# Designing a nanobody against an NmrA-like protein

The target is an NmrA-like domain-containing protein from Dothideomycetes.

Target sequence: MYIDFVPSLVGTENIIRGPAGSGRVSIVAREDIARLAAAVLADPDRYVGVTYDVTGREALSMEEIAATIGAARGREVRFYDETVEEAYASREGYGVPGWQLDAWVSTYTAIRSGILAPVSNALEYVTGRAPMTLAEYFGANPE

Starting nanobody, numbered sequentially along its chain: QVQLQESGGGLVQPGGSLRLSCAASGTTLNSAPVGWYRQAPGKERELVASIMFFLPPSYAESVEGRFTISRDNVKNTLYLQMNSLKPEDTAMYYCRDIQRDSWGQGTQVTVSS

Backbone model:
């Protein structure tokens, strides 16, 4: 999941809501992905035939993400763990098509499943510098 | 707080074009779920076009092929390009930050000979 996307998750009353359960997600800044791409393009023969799982430095729960945003904003941000049924019900009045709702809800169910939790050191190994954390991103990109 | 301000409405002949703008402050529209809604006299407010995250935009059937939603992240502005306008498009048009449930005040579009 892109770190740059995270602020858009906060809804009314400073609540992030979705069916993520206690799942964790590895988040990475697009800037750090660009650093990796530049390093690989500068020395393509070194990386021929190599596959990397590009991740951020840490895996966070939605509660930890909300807390990190709240600290950066100086006001509380909470996570409400919806059921799948609640997630569709809470979004029903928007009038958006079902495939947009499915994609929206699936972001959180993917987190719940644990498939997005793995962390690798590929970015640090290739570029010589660890990717930024969510907290560091907010320090560099104040709202 | 979050403020949305629409502009670009007006009186236009059938077949004409208008471009609506929605300038945002106090929030970023980048990747956010956003949409254009309209309300004709005596009718309920309906979604006309929406864009969210990195997904393709969606349009109401009645405007598909004629209207285009877009956003400019540099200007923090949402647009609705309306071509081939019909009298049935006459309505108050609103932009909305869907997840934050924030609405603009609206801009009137009137399509009449």

All structures and binding changes here are computed predictions, not measurements.

## 1. R96->N

Q: Would you expect R96->N to loosen this binder's hold on the target?

A: Yes, the predicted hold loosens. In the starting design, our first baseline, R96 in CDR3 only grazes target G93 and Y94. With asparagine, the binder cannot be placed reliably. Side-chain length may matter, but such faint contacts do not explain the loss.

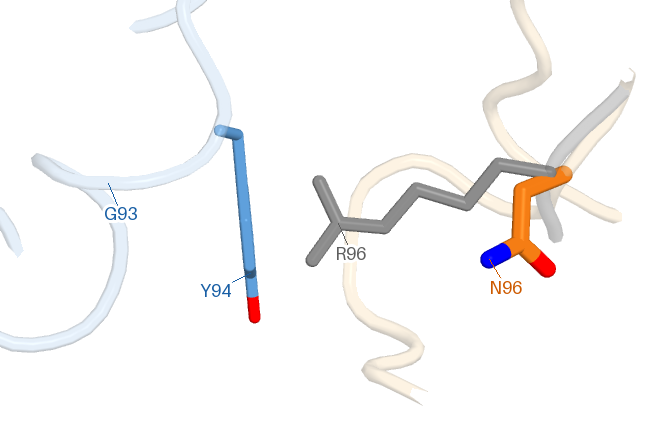
R96->N laid onto the baseline pose near target G93 and Y94, with the old side chain gray, the new one orange and target residues blue. Dashes in these pictures mark polar contacts in a single prediction; the text goes by what most predictions agree on, which may be fewer bonds.

## 2. P33->A + F53->L

Q: Where does P33->A + F53->L land relative to the baseline?

A: Far below it in predicted binding, with no dependable pose. Binder P33 in CDR1 and F53 in CDR2 both rest against target W104, and F53 also meets target F5. Smaller side chains probably cover these rings less well, though either mutation could be responsible.

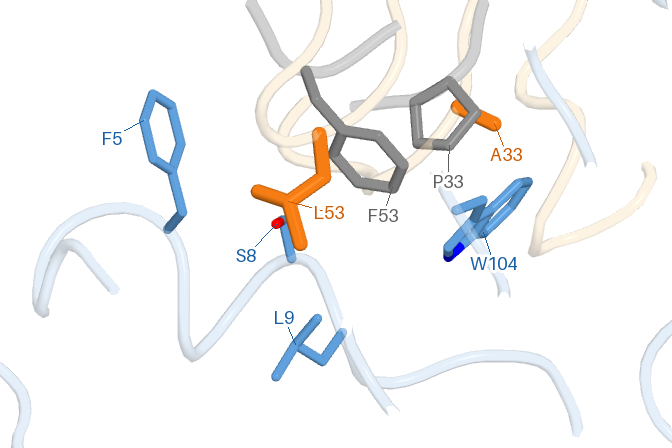
P33->A + F53->L with target F5, S8, L9 and W104.

## 3. L55->R

Q: What do you predict L55->R does to target engagement?

A: Engagement is predicted to be much weaker, and no clear binding arrangement emerges. L55 in CDR2 lies against target W99 and A103, a nonpolar patch that probably suits leucine better than a long, charged arginine.

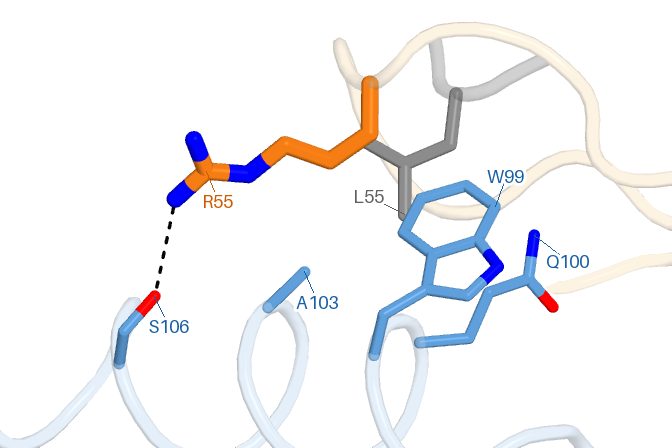
L55->R with target W99, Q100, A103 and S106.

## 4. P33->D + M52->E

Q: Would you expect P33->D + M52->E to help this binder engage the target?

A: No, it is predicted to hinder engagement severely. Binder P33 touches target W104, while M52 in CDR2 nestles among target V96, Q100 and W104. The variant's placement is uncertain, but burying acidic groups on this largely nonpolar surface is likely to be costly.

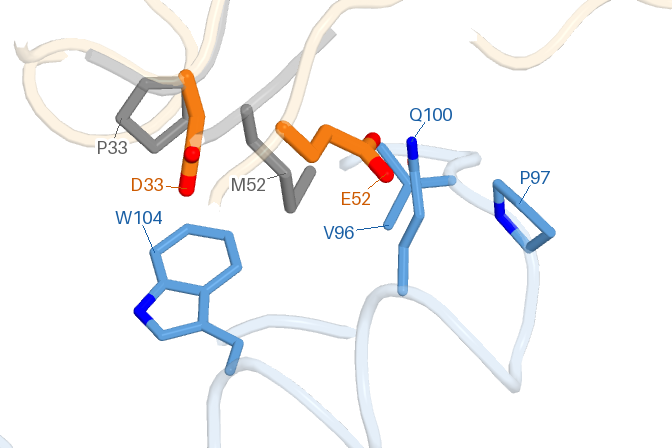
P33->D + M52->E laid onto the baseline pose near target V96, P97, Q100 and W104.

## 5. R100->E

Q: Claim: the R100->E variant is a better binder than the baseline. Agree or disagree?

A: Disagree; it is predicted to bind far worse and has no trustworthy pose. R100 in CDR3 sits near target R73, so reversing its charge could ease a repulsion. However, it also hydrogen-bonds to the backbone of target P7. Glutamate's side chain cannot donate such a bond, which may outweigh any benefit from its charge.

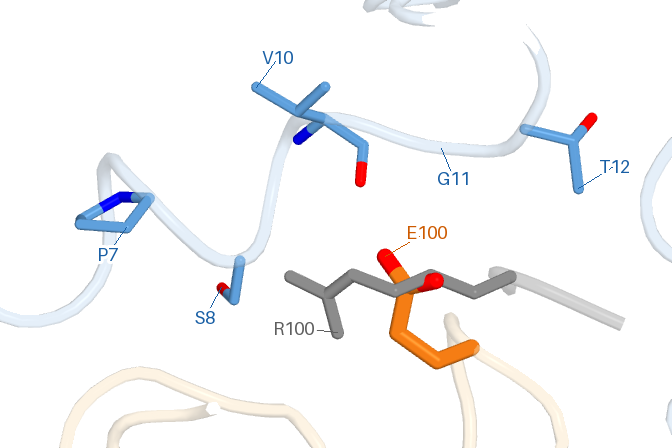
R100->E with target P7, S8, V10, G11 and T12.

## 6. M52->L

Q: Would you expect M52->L to loosen the binder's hold?

A: No, the modelled hold tightens, and this variant becomes the baseline. Binder L52 touches the same target residues as methionine: V96, Q100 and W104. The contacts alone do not explain the gain, but the branched, less flexible leucine may fit this spot more snugly.

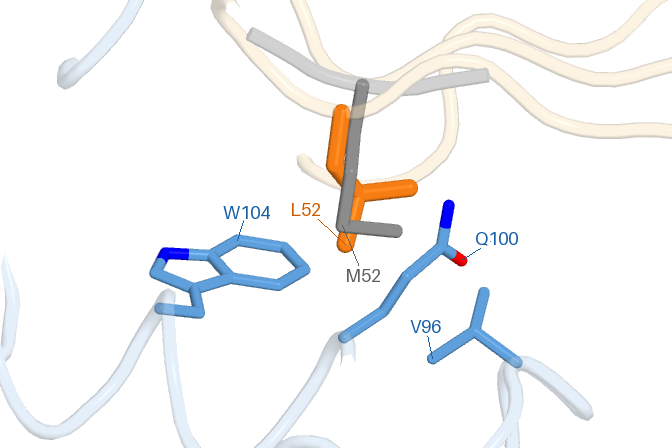
M52->L with target V96, Q100 and W104.

## 7. F53->G + Q99->P

Q: Where does F53->G + Q99->P land relative to the baseline?

A: Far below it in the prediction, without a reliable bound structure. Binder F53 leans on target W104. Q99 in CDR3 hydrogen-bonds to the backbone of target S8 and L9 and touches G11 and W104. Glycine removes an aromatic ring and proline removes a side-chain amide, and this pairing cannot separate their effects.

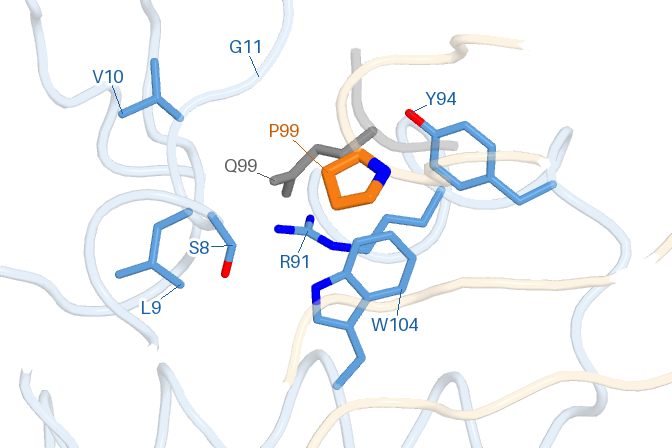
Q99->P with target S8, L9, V10, G11, R91, Y94 and W104.

## 8. S31->Y + S58->Y

Q: What do you predict S31->Y + S58->Y does to target engagement?

A: Stronger engagement is predicted, and both mutations join the baseline. In CDR1, S31 touches only target F5, whereas Y31 also reaches target D4 and hydrogen-bonds to target R30. In CDR2, Y58 meets target P97 just as serine does, and L52 loses touch with target V96. The new contacts suggest that Y31's reach and polar tip matter most, although neither mutation is tested alone.

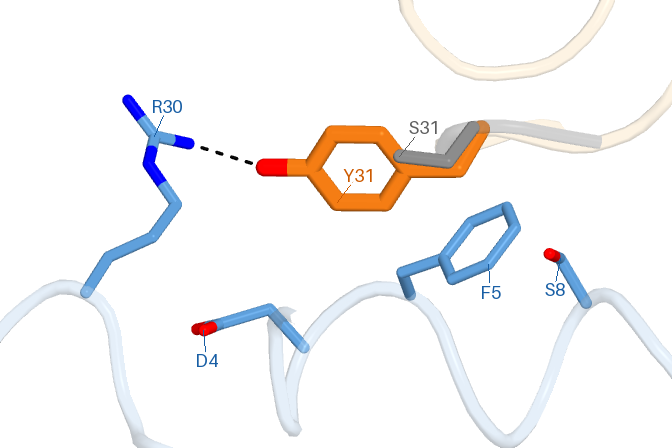
S31->Y with target D4, F5, S8 and R30.

## 9. L52->T

Q: Would you expect L52->T to help the binder engage the target?

A: No, predicted engagement falls sharply. Binder T52 keeps leucine's contact with target W104 but loses target Q100. Among other shifts, binder Q99 stops pressing on target G11 and W104, while binder L55 and Y58 pick up target W99. The shorter, more polar threonine probably underfills this central site.

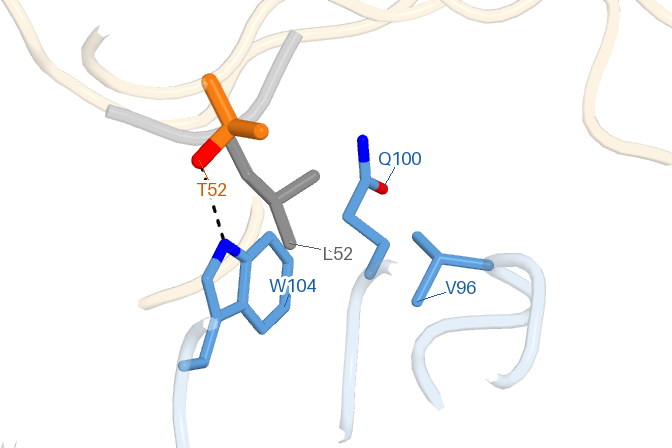
L52->T with target V96, Q100 and W104.

## 10. R96->Y + I98->N

Q: Claim: R96->Y + I98->N makes a better binder than the baseline. Agree or disagree?

A: Disagree; computed binding is far worse, and the pose is unresolved. In CDR3, R96 skims target G93 and Y94, and I98 rests on that same tyrosine. Asparagine may be too polar for the ring, or tyrosine too bulky at binder position 96, or both.

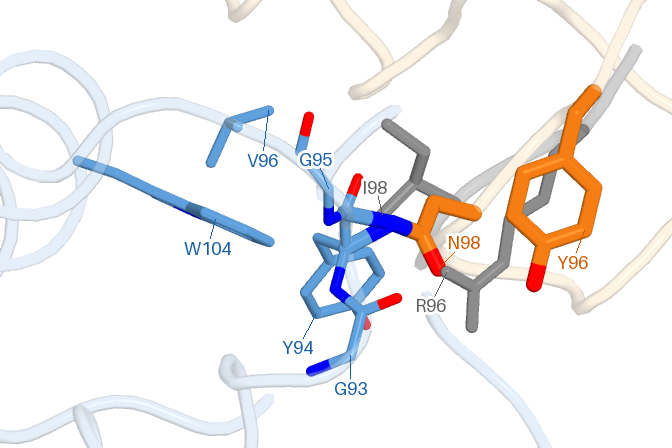
R96->Y + I98->N with target G93, Y94, G95, V96 and W104.

## 11. L52->M + F53->W

Q: Would you expect L52->M + F53->W to loosen the binder's hold?

A: No, the predicted hold is about the same, so the baseline stays. Binder M52 keeps leucine's contacts with target Q100 and W104. Binder W53 still covers target F5 and W104, trading a contact with L9 for a hydrogen bond to S8. A larger ring seems acceptable here, and might be offsetting the return to methionine.

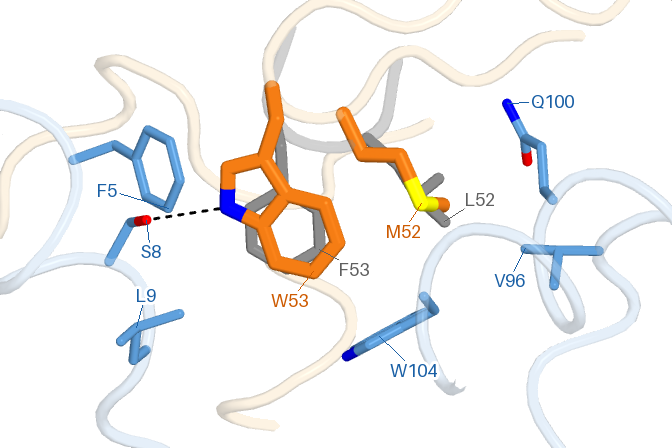
L52->M + F53->W with target F5, S8, L9, V96, Q100 and W104.

## 12. I98->M + Q99->P

Q: Where does I98->M + Q99->P land relative to the baseline?

A: Above it in predicted binding, so both mutations are carried forward. Where binder I98 touches only target Y94, M98 also reaches V96 and W104 and bonds to Y94 through its own backbone. Binder P99 gives up glutamine's contacts, including the bonds to target S8 and L9, for a backbone-to-backbone hydrogen bond with target T12.

Nearby, binder R96 settles against target Y94, and binder R100 bonds to the backbone of target S8 and is no longer close to target R73. The loop appears to reseat as a whole, so the credit belongs to the pair. Proline's acceptance here hints that F53->G is the larger problem in variant 7.

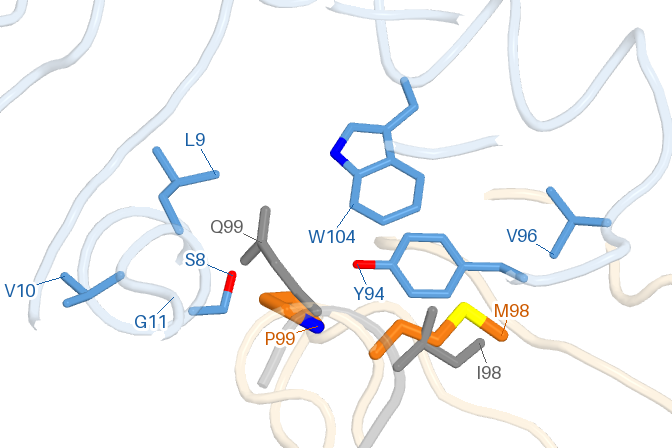
I98->M + Q99->P with target S8, L9, V10, G11, Y94, V96 and W104.

## 13. A32->L + M98->Y

Q: What do you predict A32->L + M98->Y does to target engagement?

A: Weaker engagement is expected. In CDR1, L32 presses on target S8, which alanine hardly reaches, and binder Y98 retains methionine's contacts with target Y94, V96 and W104. Binder F53 gains target L9, while framework Y37 stops resting on target Y94. Crowding is possible, but the contacts give no clear cause.

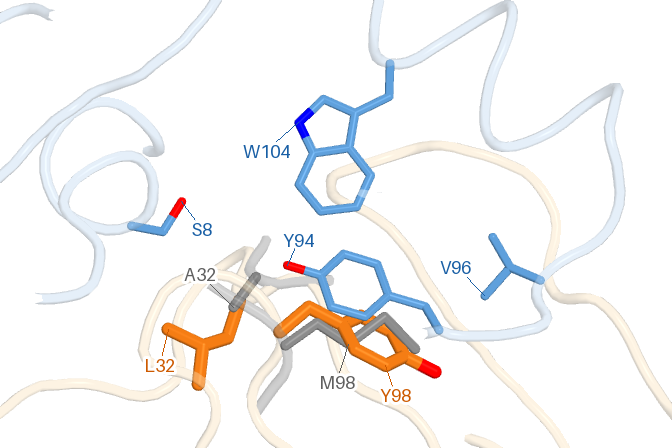
A32->L + M98->Y with target S8, Y94, V96 and W104.

## 14. L52->P + F53->Y

Q: Would you expect L52->P + F53->Y to help the binder engage the target?

A: No, it hinders modelled engagement. Both binder positions lose target W104, leaving P52 on target Q100 and Y53 on target F5. The backbone of binder S50 also loses its bond to target Q100. Uncovering the tryptophan probably hurts, perhaps because proline reshapes CDR2, though the tyrosine may contribute.

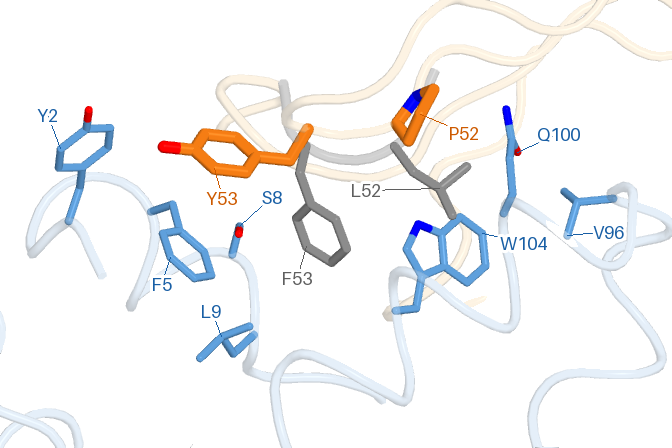
L52->P + F53->Y with target Y2, F5, S8, L9, V96, Q100 and W104.

## 15. F54->R + Y58->A

Q: Claim: F54->R + Y58->A makes a better binder than the baseline. Agree or disagree?

A: Disagree; predicted binding is about equal, and neither mutation is kept. In CDR2, R54 preserves the contact with target F5 and adds Y2, but sits near the like charge of target R30. Binder A58 touches target W99 and Q100 as well as P97, and the backbone of binder P56 bonds to target Q100. Either both positions are tolerant, or gains and losses cancel.

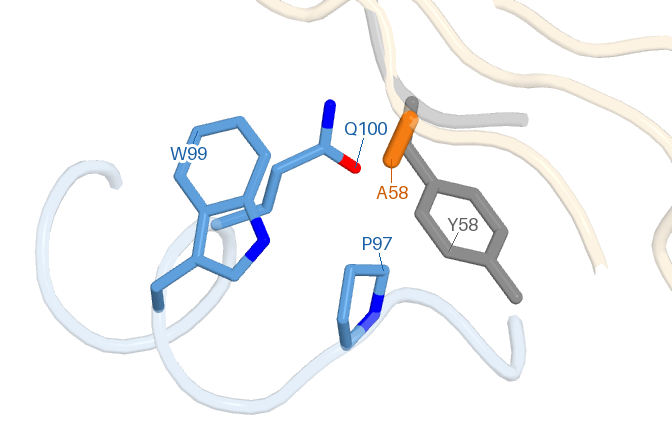
Y58->A with target P97, W99 and Q100.

## 16. R96->M

Q: Would you expect R96->M to loosen the binder's hold?

A: No, the computed hold is essentially unchanged, and the baseline keeps arginine. Binder M96 lies against target Y94 just as R96 does. Together with asparagine's poorer showing on an earlier baseline, this suggests that a long side chain matters more here than a positive charge.

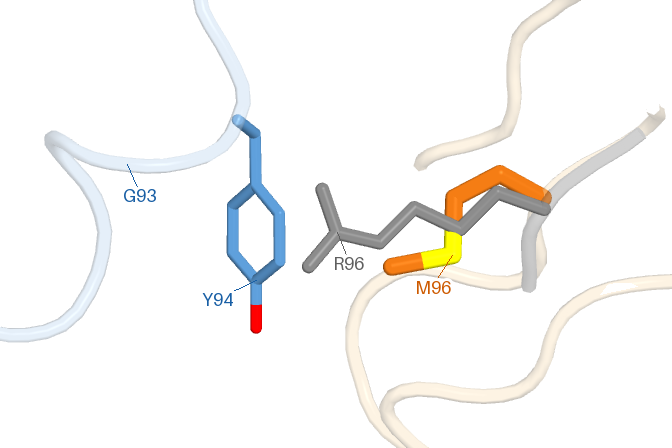
R96->M with target G93 and Y94.

## 17. P33->E + S50->V

Q: Where does P33->E + S50->V land relative to the baseline?

A: Far below it in predicted binding. S50 in CDR2 hydrogen-bonds to target Q100 through both side chain and backbone, whereas V50 merely brushes target V96. Binder E33 keeps proline's contact with target W104 and bonds to target Y94, but binder R96 slips off Y94, among other shifts. The lost serine bonds and a charge beside the tryptophan are both plausible causes.

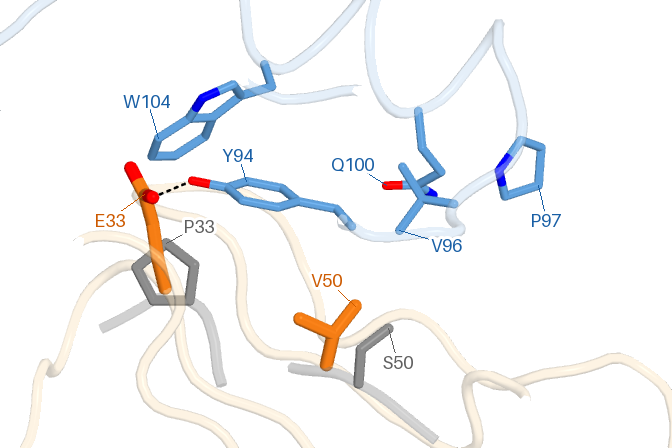
P33->E + S50->V with target Y94, V96, P97, Q100 and W104.

## What the target wants

The best design comes from variant 12 and carries S31->Y + M52->L + S58->Y + I98->M + Q99->P. It is predicted to bind far better than the start, with a confidently modelled interface.

Final sequence: QVQLQESGGGLVQPGGSLRLSCAASGTTLNYAPVGWYRQAPGKERELVASILFFLPPYYAESVEGRFTISRDNVKNTLYLQMNSLKPEDTAMYYCRDMPRDSWGQGTQVTVSS

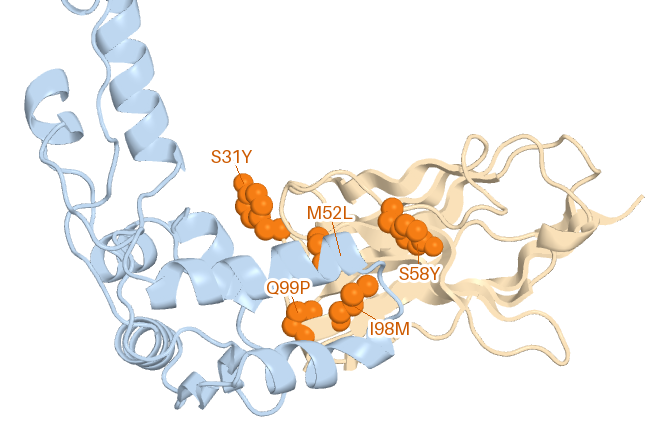
The final complex, with the target pale blue, the binder pale orange and side chains that differ from the start as orange spheres.

The predictions favor nonpolar cover for target W104, supplied by binder P33, L52, F53 and M98. Leucine at 52 is the only gain shown in isolation. Position 53 appears to want phenylalanine or tryptophan, and the flexible methionine at 98 also spans target Y94 and V96 when paired with binder P99.

Around this core, they favor hydrogen bonds from binder Y31 to target R30, from binder S50 to target Q100, and from binder R100 to the target backbone at S8 and V10. Binder position 55 suits leucine against target A103, and 96 suits a long side chain against target Y94. Positions 54 and 58 seem more forgiving.

The predictions disfavor threonine at binder position 52, arginine at 55, asparagine at 96 and glutamate at 100. With less certainty, paired mutations also argue against acids at 33 or 52, proline at 52, small residues at 53, valine at 50, asparagine at 98, and added bulk at 32 and 98 together.